# Shaping a minibinder for an ABC transporter ATPase

The target is an ABC transporter ATPase from Rhodocytophaga, possibly just one domain of it.

Target sequence: MFVDFEQMPAHAKVWVYQANRTLDKKTQKVILDNLKNFIEDWDAHGKTLKGSAILLYNLFLILAVDEEHNLASGCSIDKSVHYLKDLGTHLDIDFFDRSKQAFVQNGGIVLENFRNLKTHISAGMIEKETLTFNNAVTTVGEMKSDWQVPAGESWLAKYFQN

Starting minibinder: SRRRRRRRLREEVLRELELFSDEELQEFLEFLQGLMFESENAEEDIEVEPEVEVDGERVRVRLRGDPELMIDAVYEVLQENNLKSNQ

Modelled complex:
Amino acid sequence: MFVDFEQMPAHAKVWVYQANRTLDKKTQKVILDNLKNFIEDWDAHGKTLKGSAILLYNLFLILAVDEEHNLASGCSIDKSVHYLKDLGTHLDIDFFDRSKQAFVQNGGIVLENFRNLKTHISAGMIEKETLTFNNAVTTVGEMKSDWQVPAGESWLAKYFQN
Amino acid sequence: SRRRRRRRLREEVLRELELFSDEELQEFLEFLQGLMFESENAEEDIEVEPEVEVDGERVRVRLRGDPELMIDAVYEVLQENNLKSNQ
Repeated sequence: MFVDFEQMPAHAKVWVYQANRTLDKKTQKVILDNLKNFIEDWDAHGKTLKGSAILLYNLFLILAVDEEHNLASGCSIDKSVHYLKDLGTHLDIDFFDRSKQAFVQNGGIVLENFRNLKTHISAGMIEKETLTFNNAVTTVGEMKSDWQVPAGESWLAKYFQN
Repeated sequence: SRRRRRRRLREEVLRELELFSDEELQEFLEFLQGLMFESENAEEDIEVEPEVEVDGERVRVRLRGDPELMIDAVYEVLQENNLKSNQ
């Protein structure tokens, strides 16, 4: 059962998927229309899941489940992962790329390959106050409070202190 | 083949990561991200021996694979553990 993301309570479970590139609005609509169809039939042990999906910053796909309705299962999450991999292959998008860090710069989102981060930090192009993302957040509440963080308060912190 | 070897390594990493707590998984994620940050060739296999606590004892767990493979495996285990937190 698909519901609007705004209906998800703070305790709803989330999974953040960072695409390997920023996405135009036409592509985002295709992704969300396909995910809506998947979520309408999404179940665990034959019981309907109350779920949602949203794209944020033209980059992050957020999948959510309100488990006060029904609990998700390992099998139900495996189906969502397979669906995203298949959809990504069709659209030439990798939702599981782990090689890039996203930053908020110049009023938008910039993807930096990890190989370039050292140079860009040394050059002052990325500062400890530059916002970045912790994609390991697990609930809607954590996403609202802990997902977006200054780089100096992230795993990058140790690279700014000299 | 290289693809079959990488799949086998990934399965081994996933199995070993089940010994990790969520806190240890997040610490390991940060360690792997640091390795990718400091490496100019993150596609090569590495061997690491993170320490985790199992039944009150510190255990060294041997993991092999490229850092991106391990990061992906950490996210998968965190996603599975997220499901179990409401039990």

Every structure and binding effect here is predicted by computation, not measured.

## Helices 2 and 3

Problem: Should Q33I in the binder, written here as Q33->I, count as a predicted gain when paired with N86->E?

Solution: No, predicted binding falls. Binder Q33, in helix 2, rests against target F114 and W155, while N86 in the tail hydrogen-bonds to target E67. The variant has no reliable placement. A glutamate might repel E67, but either change could be responsible. The starting design remains the template, the best so far, on which each step builds.

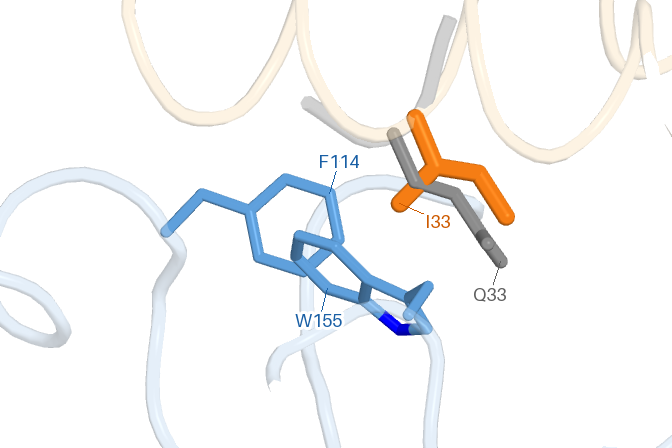
Q33->I beside target F114 and W155, with the old side chain gray, the new one orange and target residues blue. These views use one predicted model apiece and draw its polar contacts as dashes; some don't hold up in repeat predictions, and the text doesn't count them.

Problem: Would Q26->R be a predicted gain or loss?

Solution: A gain. This helix 2 glutamine only grazes target A136, whereas arginine hydrogen-bonds to its backbone. The longer reach probably explains the improvement, and R26 joins the template.

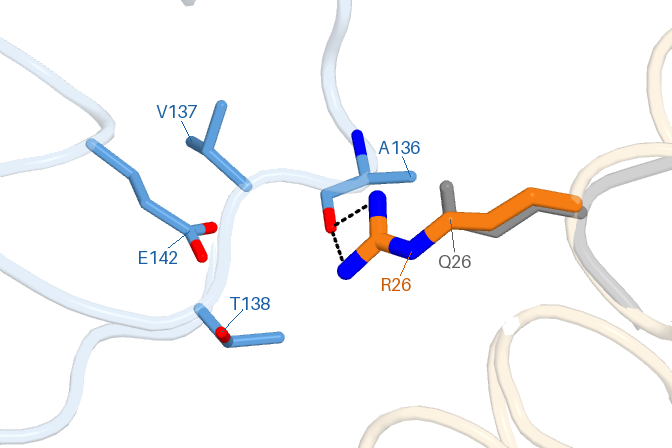
Q26->R near target A136, V137, T138 and E142.

Problem: Does Y75->E gain or lose predicted affinity?

Solution: It loses a great deal. Binder Y75, in helix 3, lies against target R98, N135 and A136, and with glutamate the complex becomes uncertain. A broad ring apparently serves this spot better than a negative charge, even beside an arginine.

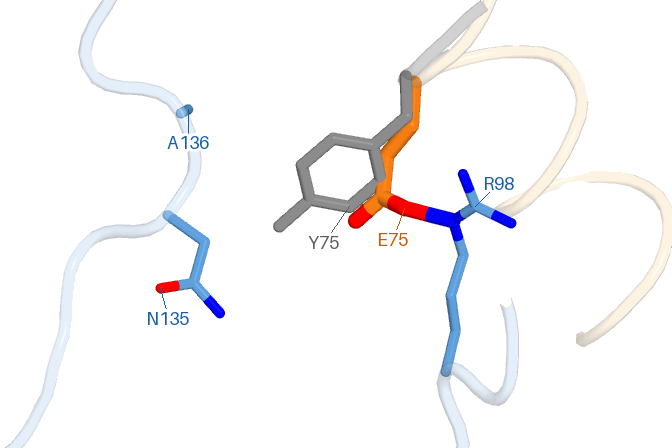
Y75->E with target R98, N135 and A136.

Problem: Is E38->P + Q79->F modelled as a better, worse or equivalent binder?

Solution: Much worse. In the template, E38 forms a salt bridge with target K118, and Q79 leans on target W15 and hydrogen-bonds to it through the backbone. No dependable binding arrangement emerges for the variant. Proline could distort helix 2, or phenylalanine could crowd the target's strand; this step cannot separate them.

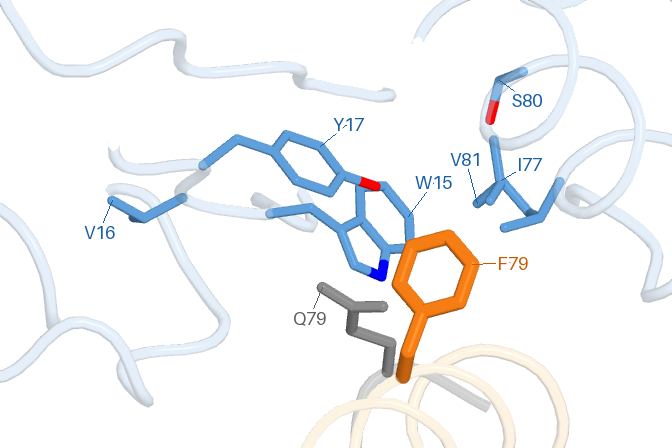
Q79->F near target W15, Y17, I77 and V81.

## Helix 3, from the R98 loop to the K13 strand

Problem: In which direction does L83->A push predicted binding?

Solution: Sharply upward. Near the end of helix 3, alanine keeps leucine's contacts with target A72, S73 and I77, though a backbone hydrogen bond to K13 goes. Binder Q79 now reaches target Y17, and binder N82 reaches W15. The smaller side chain seems to let the helix settle against the strand. A83 enters the template.

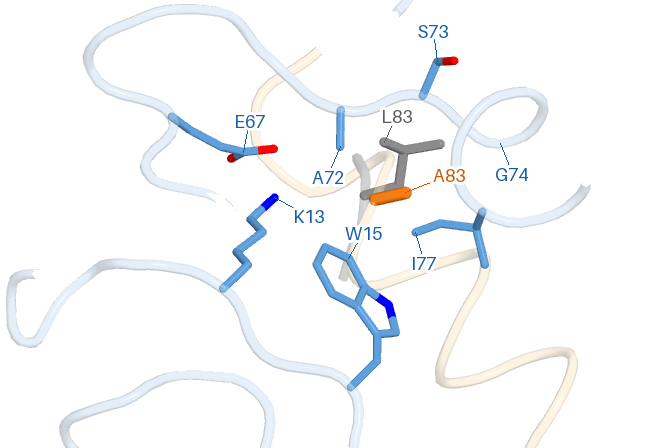
L83->A among target K13, W15, A72, S73 and I77.

Problem: Should E38->D + E68->R be considered a predicted gain?

Solution: No, it is a large loss. D38 preserves the hydrogen bond and contact with target Y159. In helix 3, R68 escapes glutamate's proximity to target D97, but gives up contact with R98 and S99 and approaches the positive R115. Binder D72 also stops nestling against R98. Position 68 looks the likelier cause, although both changed together.

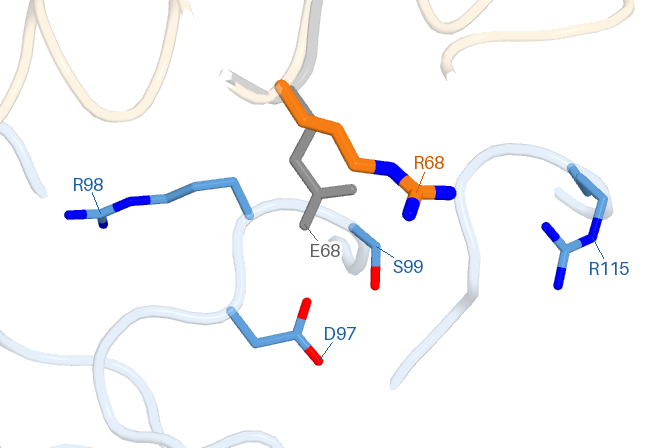
E68->R near target D97, R98, S99 and R115.

Problem: Would N82->G be a gain or a loss in computed binding?

Solution: A large loss. Binder N82 fits against target K13, W15 and T138, and hydrogen-bonds to the backbones of V14 and T138. Glycine merely brushes K13 and E67. Asparagine's amide, able both to donate and accept hydrogen bonds, appears to anchor this end of helix 3.

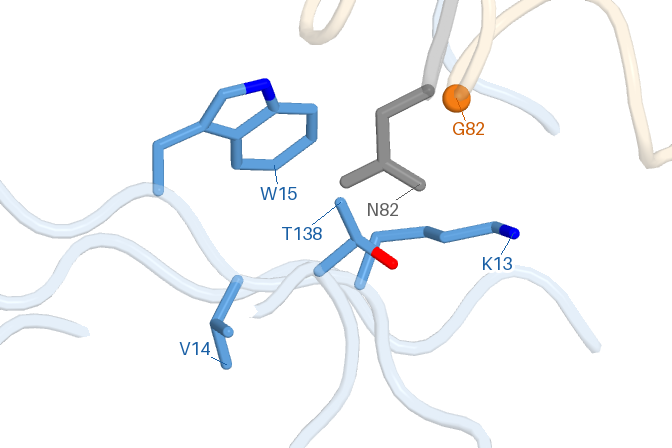
N82->G with target K13, V14, W15 and T138.

## The W155 patch, the R98 loop and the tail

Problem: Does F37->V + E68->A gain or lose expected affinity?

Solution: Neither; it is roughly conserved. In helix 2, V37 retains target L117, K118, W155 and Y159, trading I121 and L156 for F114. A68 hardly reaches target R98. Binder E38 gains a salt bridge with K118, while the tail loses hydrogen bonds to target K13 and E67. These shifts may offset each other. The template stands.

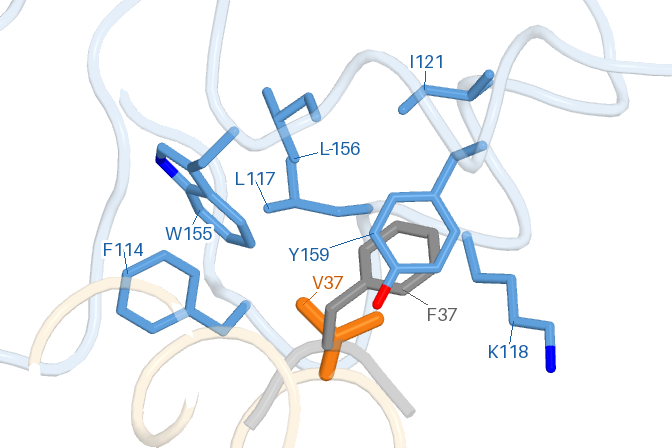
F37->V among target F114, L117, I121, W155 and Y159.

Problem: Is E30->Y + S85->N predicted to be better, worse or equivalent?

Solution: About equivalent, so neither change is kept. Tyrosine in helix 2 rests on target W155, as glutamate did. In the tail, N85 gives up serine's hydrogen bond to target K13, and binder N86 loses its bond to E67. The tail's bonds may matter little, unless the new ring compensates.

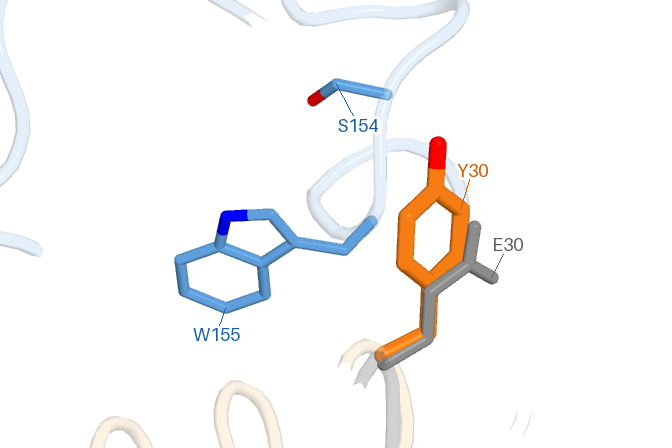
E30->Y beside target S154 and W155.

Problem: Which way does E68->Y + K84->W move predicted binding?

Solution: Downward. Y68 keeps contact with target R98 and S99 without placing a negative charge near D97. Binder K84 only skims target G74, whereas W84 lies against L71 and makes a backbone hydrogen bond with A72. The tail's bonds to K13 and E67 vanish, but that also happened in neutral steps, so the contacts leave this loss unexplained.

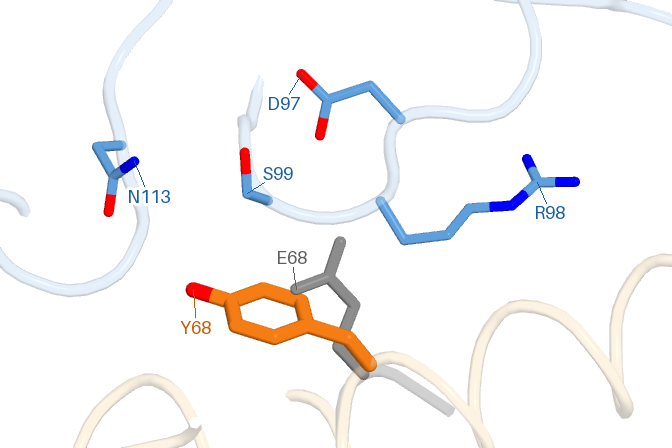
E68->Y near target D97, R98 and S99.

Problem: Should E68->D + I71->L count as a modelled gain?

Solution: No, binding drops steeply. The shorter D68 scarcely reaches target R98 and S99, while L71 touches R98 just as isoleucine did. Binder D72 loses its close fit against R98, as it did with E38->D + E68->R. That fit may be important, but neither change can be blamed alone.

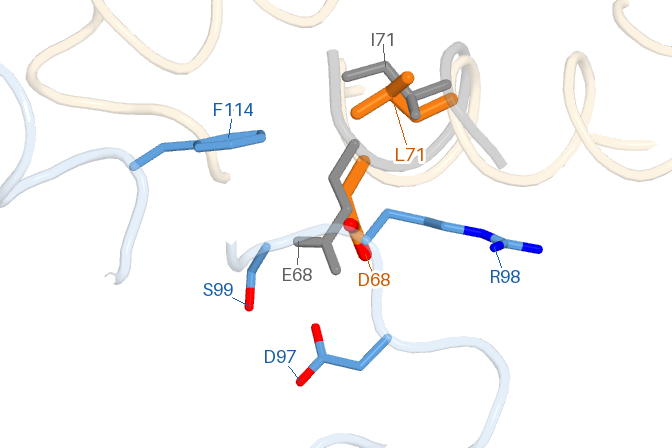
E68->D + I71->L with target D97, R98, S99 and F114.

## Around target W15 and D78

Problem: Would A42->P + Q79->R be a predicted gain or loss?

Solution: A gain. Binder position 42 sits in a loop, without lasting target contact before or after. R79 keeps glutamine's interactions with target W15 and Y17 and extends to V81 and F96, despite the like charge of nearby R98. Binder E68 and S85 add hydrogen bonds involving the backbone, to R98 and K13 respectively, while N86 loses its bond to E67. Arginine's reach is a plausible cause, though proline may help by stiffening the loop. Both enter the template.

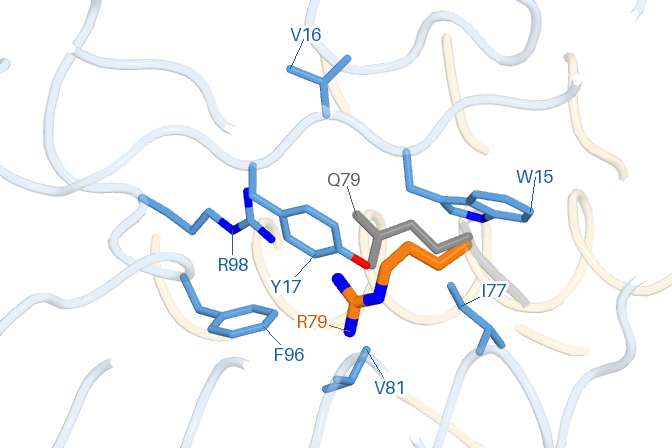
Q79->R among target W15, Y17, V81, F96 and R98.

Problem: Does R79->L gain or lose predicted affinity?

Solution: It loses affinity. Leucine holds on to target W15 and Y17 but falls short of V81 and F96. Binder N82 and S85 also loosen their hold on target K13. Length seems to count for more here than hydrophobicity or relief from R98's charge.

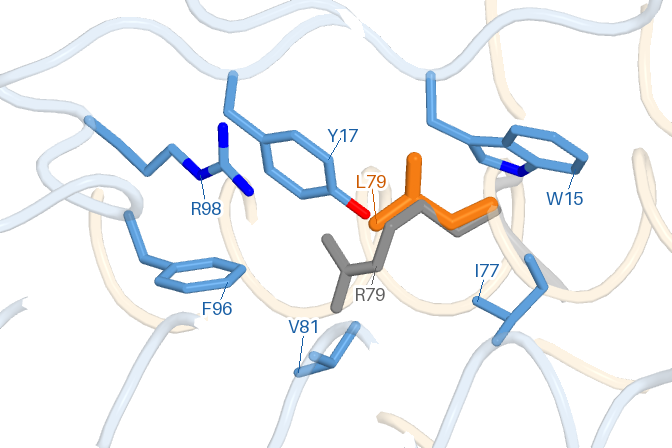
R79->L with target W15, Y17, V81 and F96.

Problem: Is E80->S computed to be better, worse or equivalent?

Solution: Far worse. Binder E80 sits near the similarly charged target D78, yet removing its charge leaves the binding geometry unresolved. The contacts do not explain this. Serine's weaker preference for helices is one possibility.

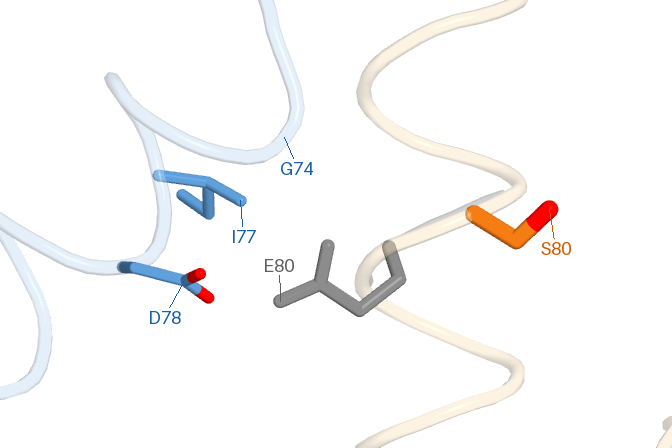
E80->S, laid onto the earlier design's pose, near target G74, I77 and D78.

## Helix 2 and the following loop

Problem: In which direction does F37->A push expected binding?

Solution: It stays about put. Binder F37 spreads across target L117, K118, I121, W155, L156 and Y159, while alanine touches only W155. Binder R79 slips off target F96, and E38 gains a salt bridge with K118, as it did alongside valine. That may compensate, but the ring seems less important than it looks. The template keeps F37.

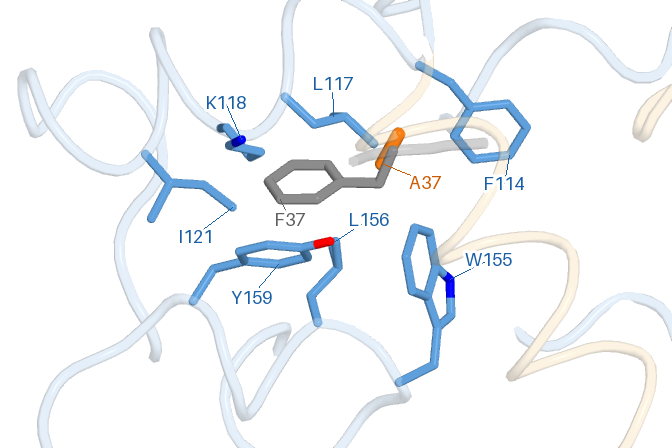
F37->A among target L117, K118, I121, W155, L156 and Y159.

Problem: Should M36->Y be considered a predicted gain?

Solution: No, it is about neutral and is not kept. Tyrosine retains methionine's contact with target F114 and adds S99. Binder E68 loses S99 and its hydrogen bond to R98's backbone, and R79 loses F96. The larger ring appears to redistribute contacts without improving the fit.

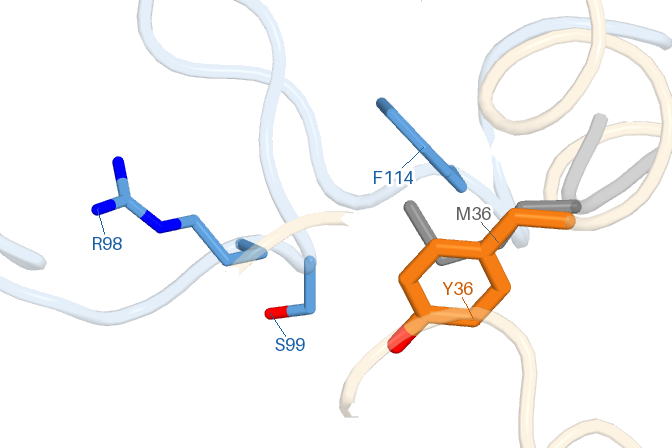
M36->Y near target R98, S99 and F114.

Problem: Would S39->A be a gain or a loss in modelled binding?

Solution: Neither, so the template is unchanged. Neither side chain at this binder loop position steadily touches the target, which probably explains the tolerance. Binder R79 again lets go of target F96, suggesting that contact is dispensable.

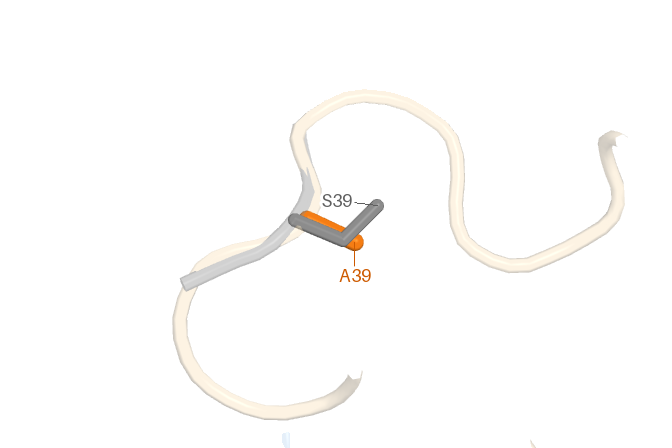
S39->A, with no target residue close enough to draw.

Problem: Does E38->D gain or lose predicted affinity?

Solution: Neither; it is roughly conserved, and E38 stays. Aspartate keeps the hydrogen bond to target Y159 but loses the snug fit there and a backbone hydrogen bond to K118. Binder R79 also loses F96. This tolerance points toward E68->R as the cause of the earlier paired loss, although the template has since changed.

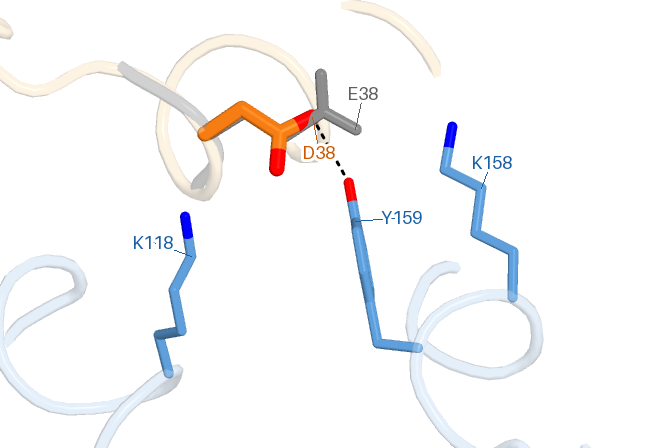
E38->D with target K118, K158 and Y159.

## The whole interface

The best design carries Q26->R + A42->P + Q79->R + L83->A. It is predicted to bind far better than the start, with a confidently modelled interface.

Final sequence: SRRRRRRRLREEVLRELELFSDEELREFLEFLQGLMFESENPEEDIEVEPEVEVDGERVRVRLRGDPELMIDAVYEVLRENNAKSNQ

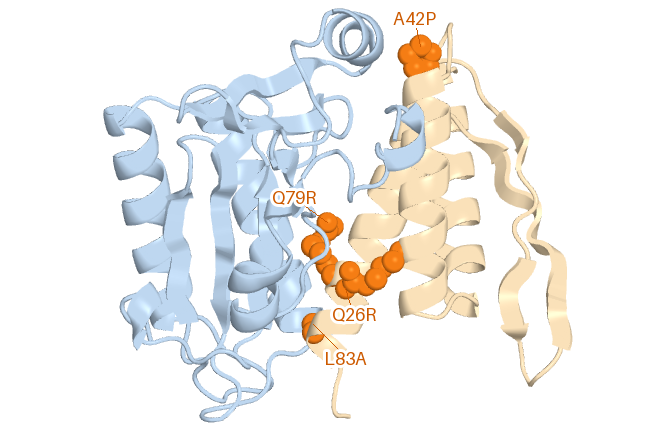
The final complex, with the target pale blue, the binder pale orange and side chains that differ from the start as orange spheres.

The predictions favor an interface carried mainly by binder helix 3. They prefer tyrosine at 75 against target R98, N135 and A136, a long arginine at 79 across W15 and Y17, asparagine at 82 to bond with the V14 and T138 backbones, and a small alanine at 83. They also favor keeping E80, and keeping binder D72 salt-bridged and close to target R98.

On helix 2, they favor arginine at 26, reaching the backbone of target A136. The rest is more forgiving: a smaller residue at 37, tyrosine at 36 and aspartate at 38 are each tolerated.

The predictions argue against glutamate at 75, leucine at 79 or 83, serine at 80 and glycine at 82. Paired changes add more tentative warnings against disturbing positions 68 and 71, especially by putting a positive charge at 68 near target R115.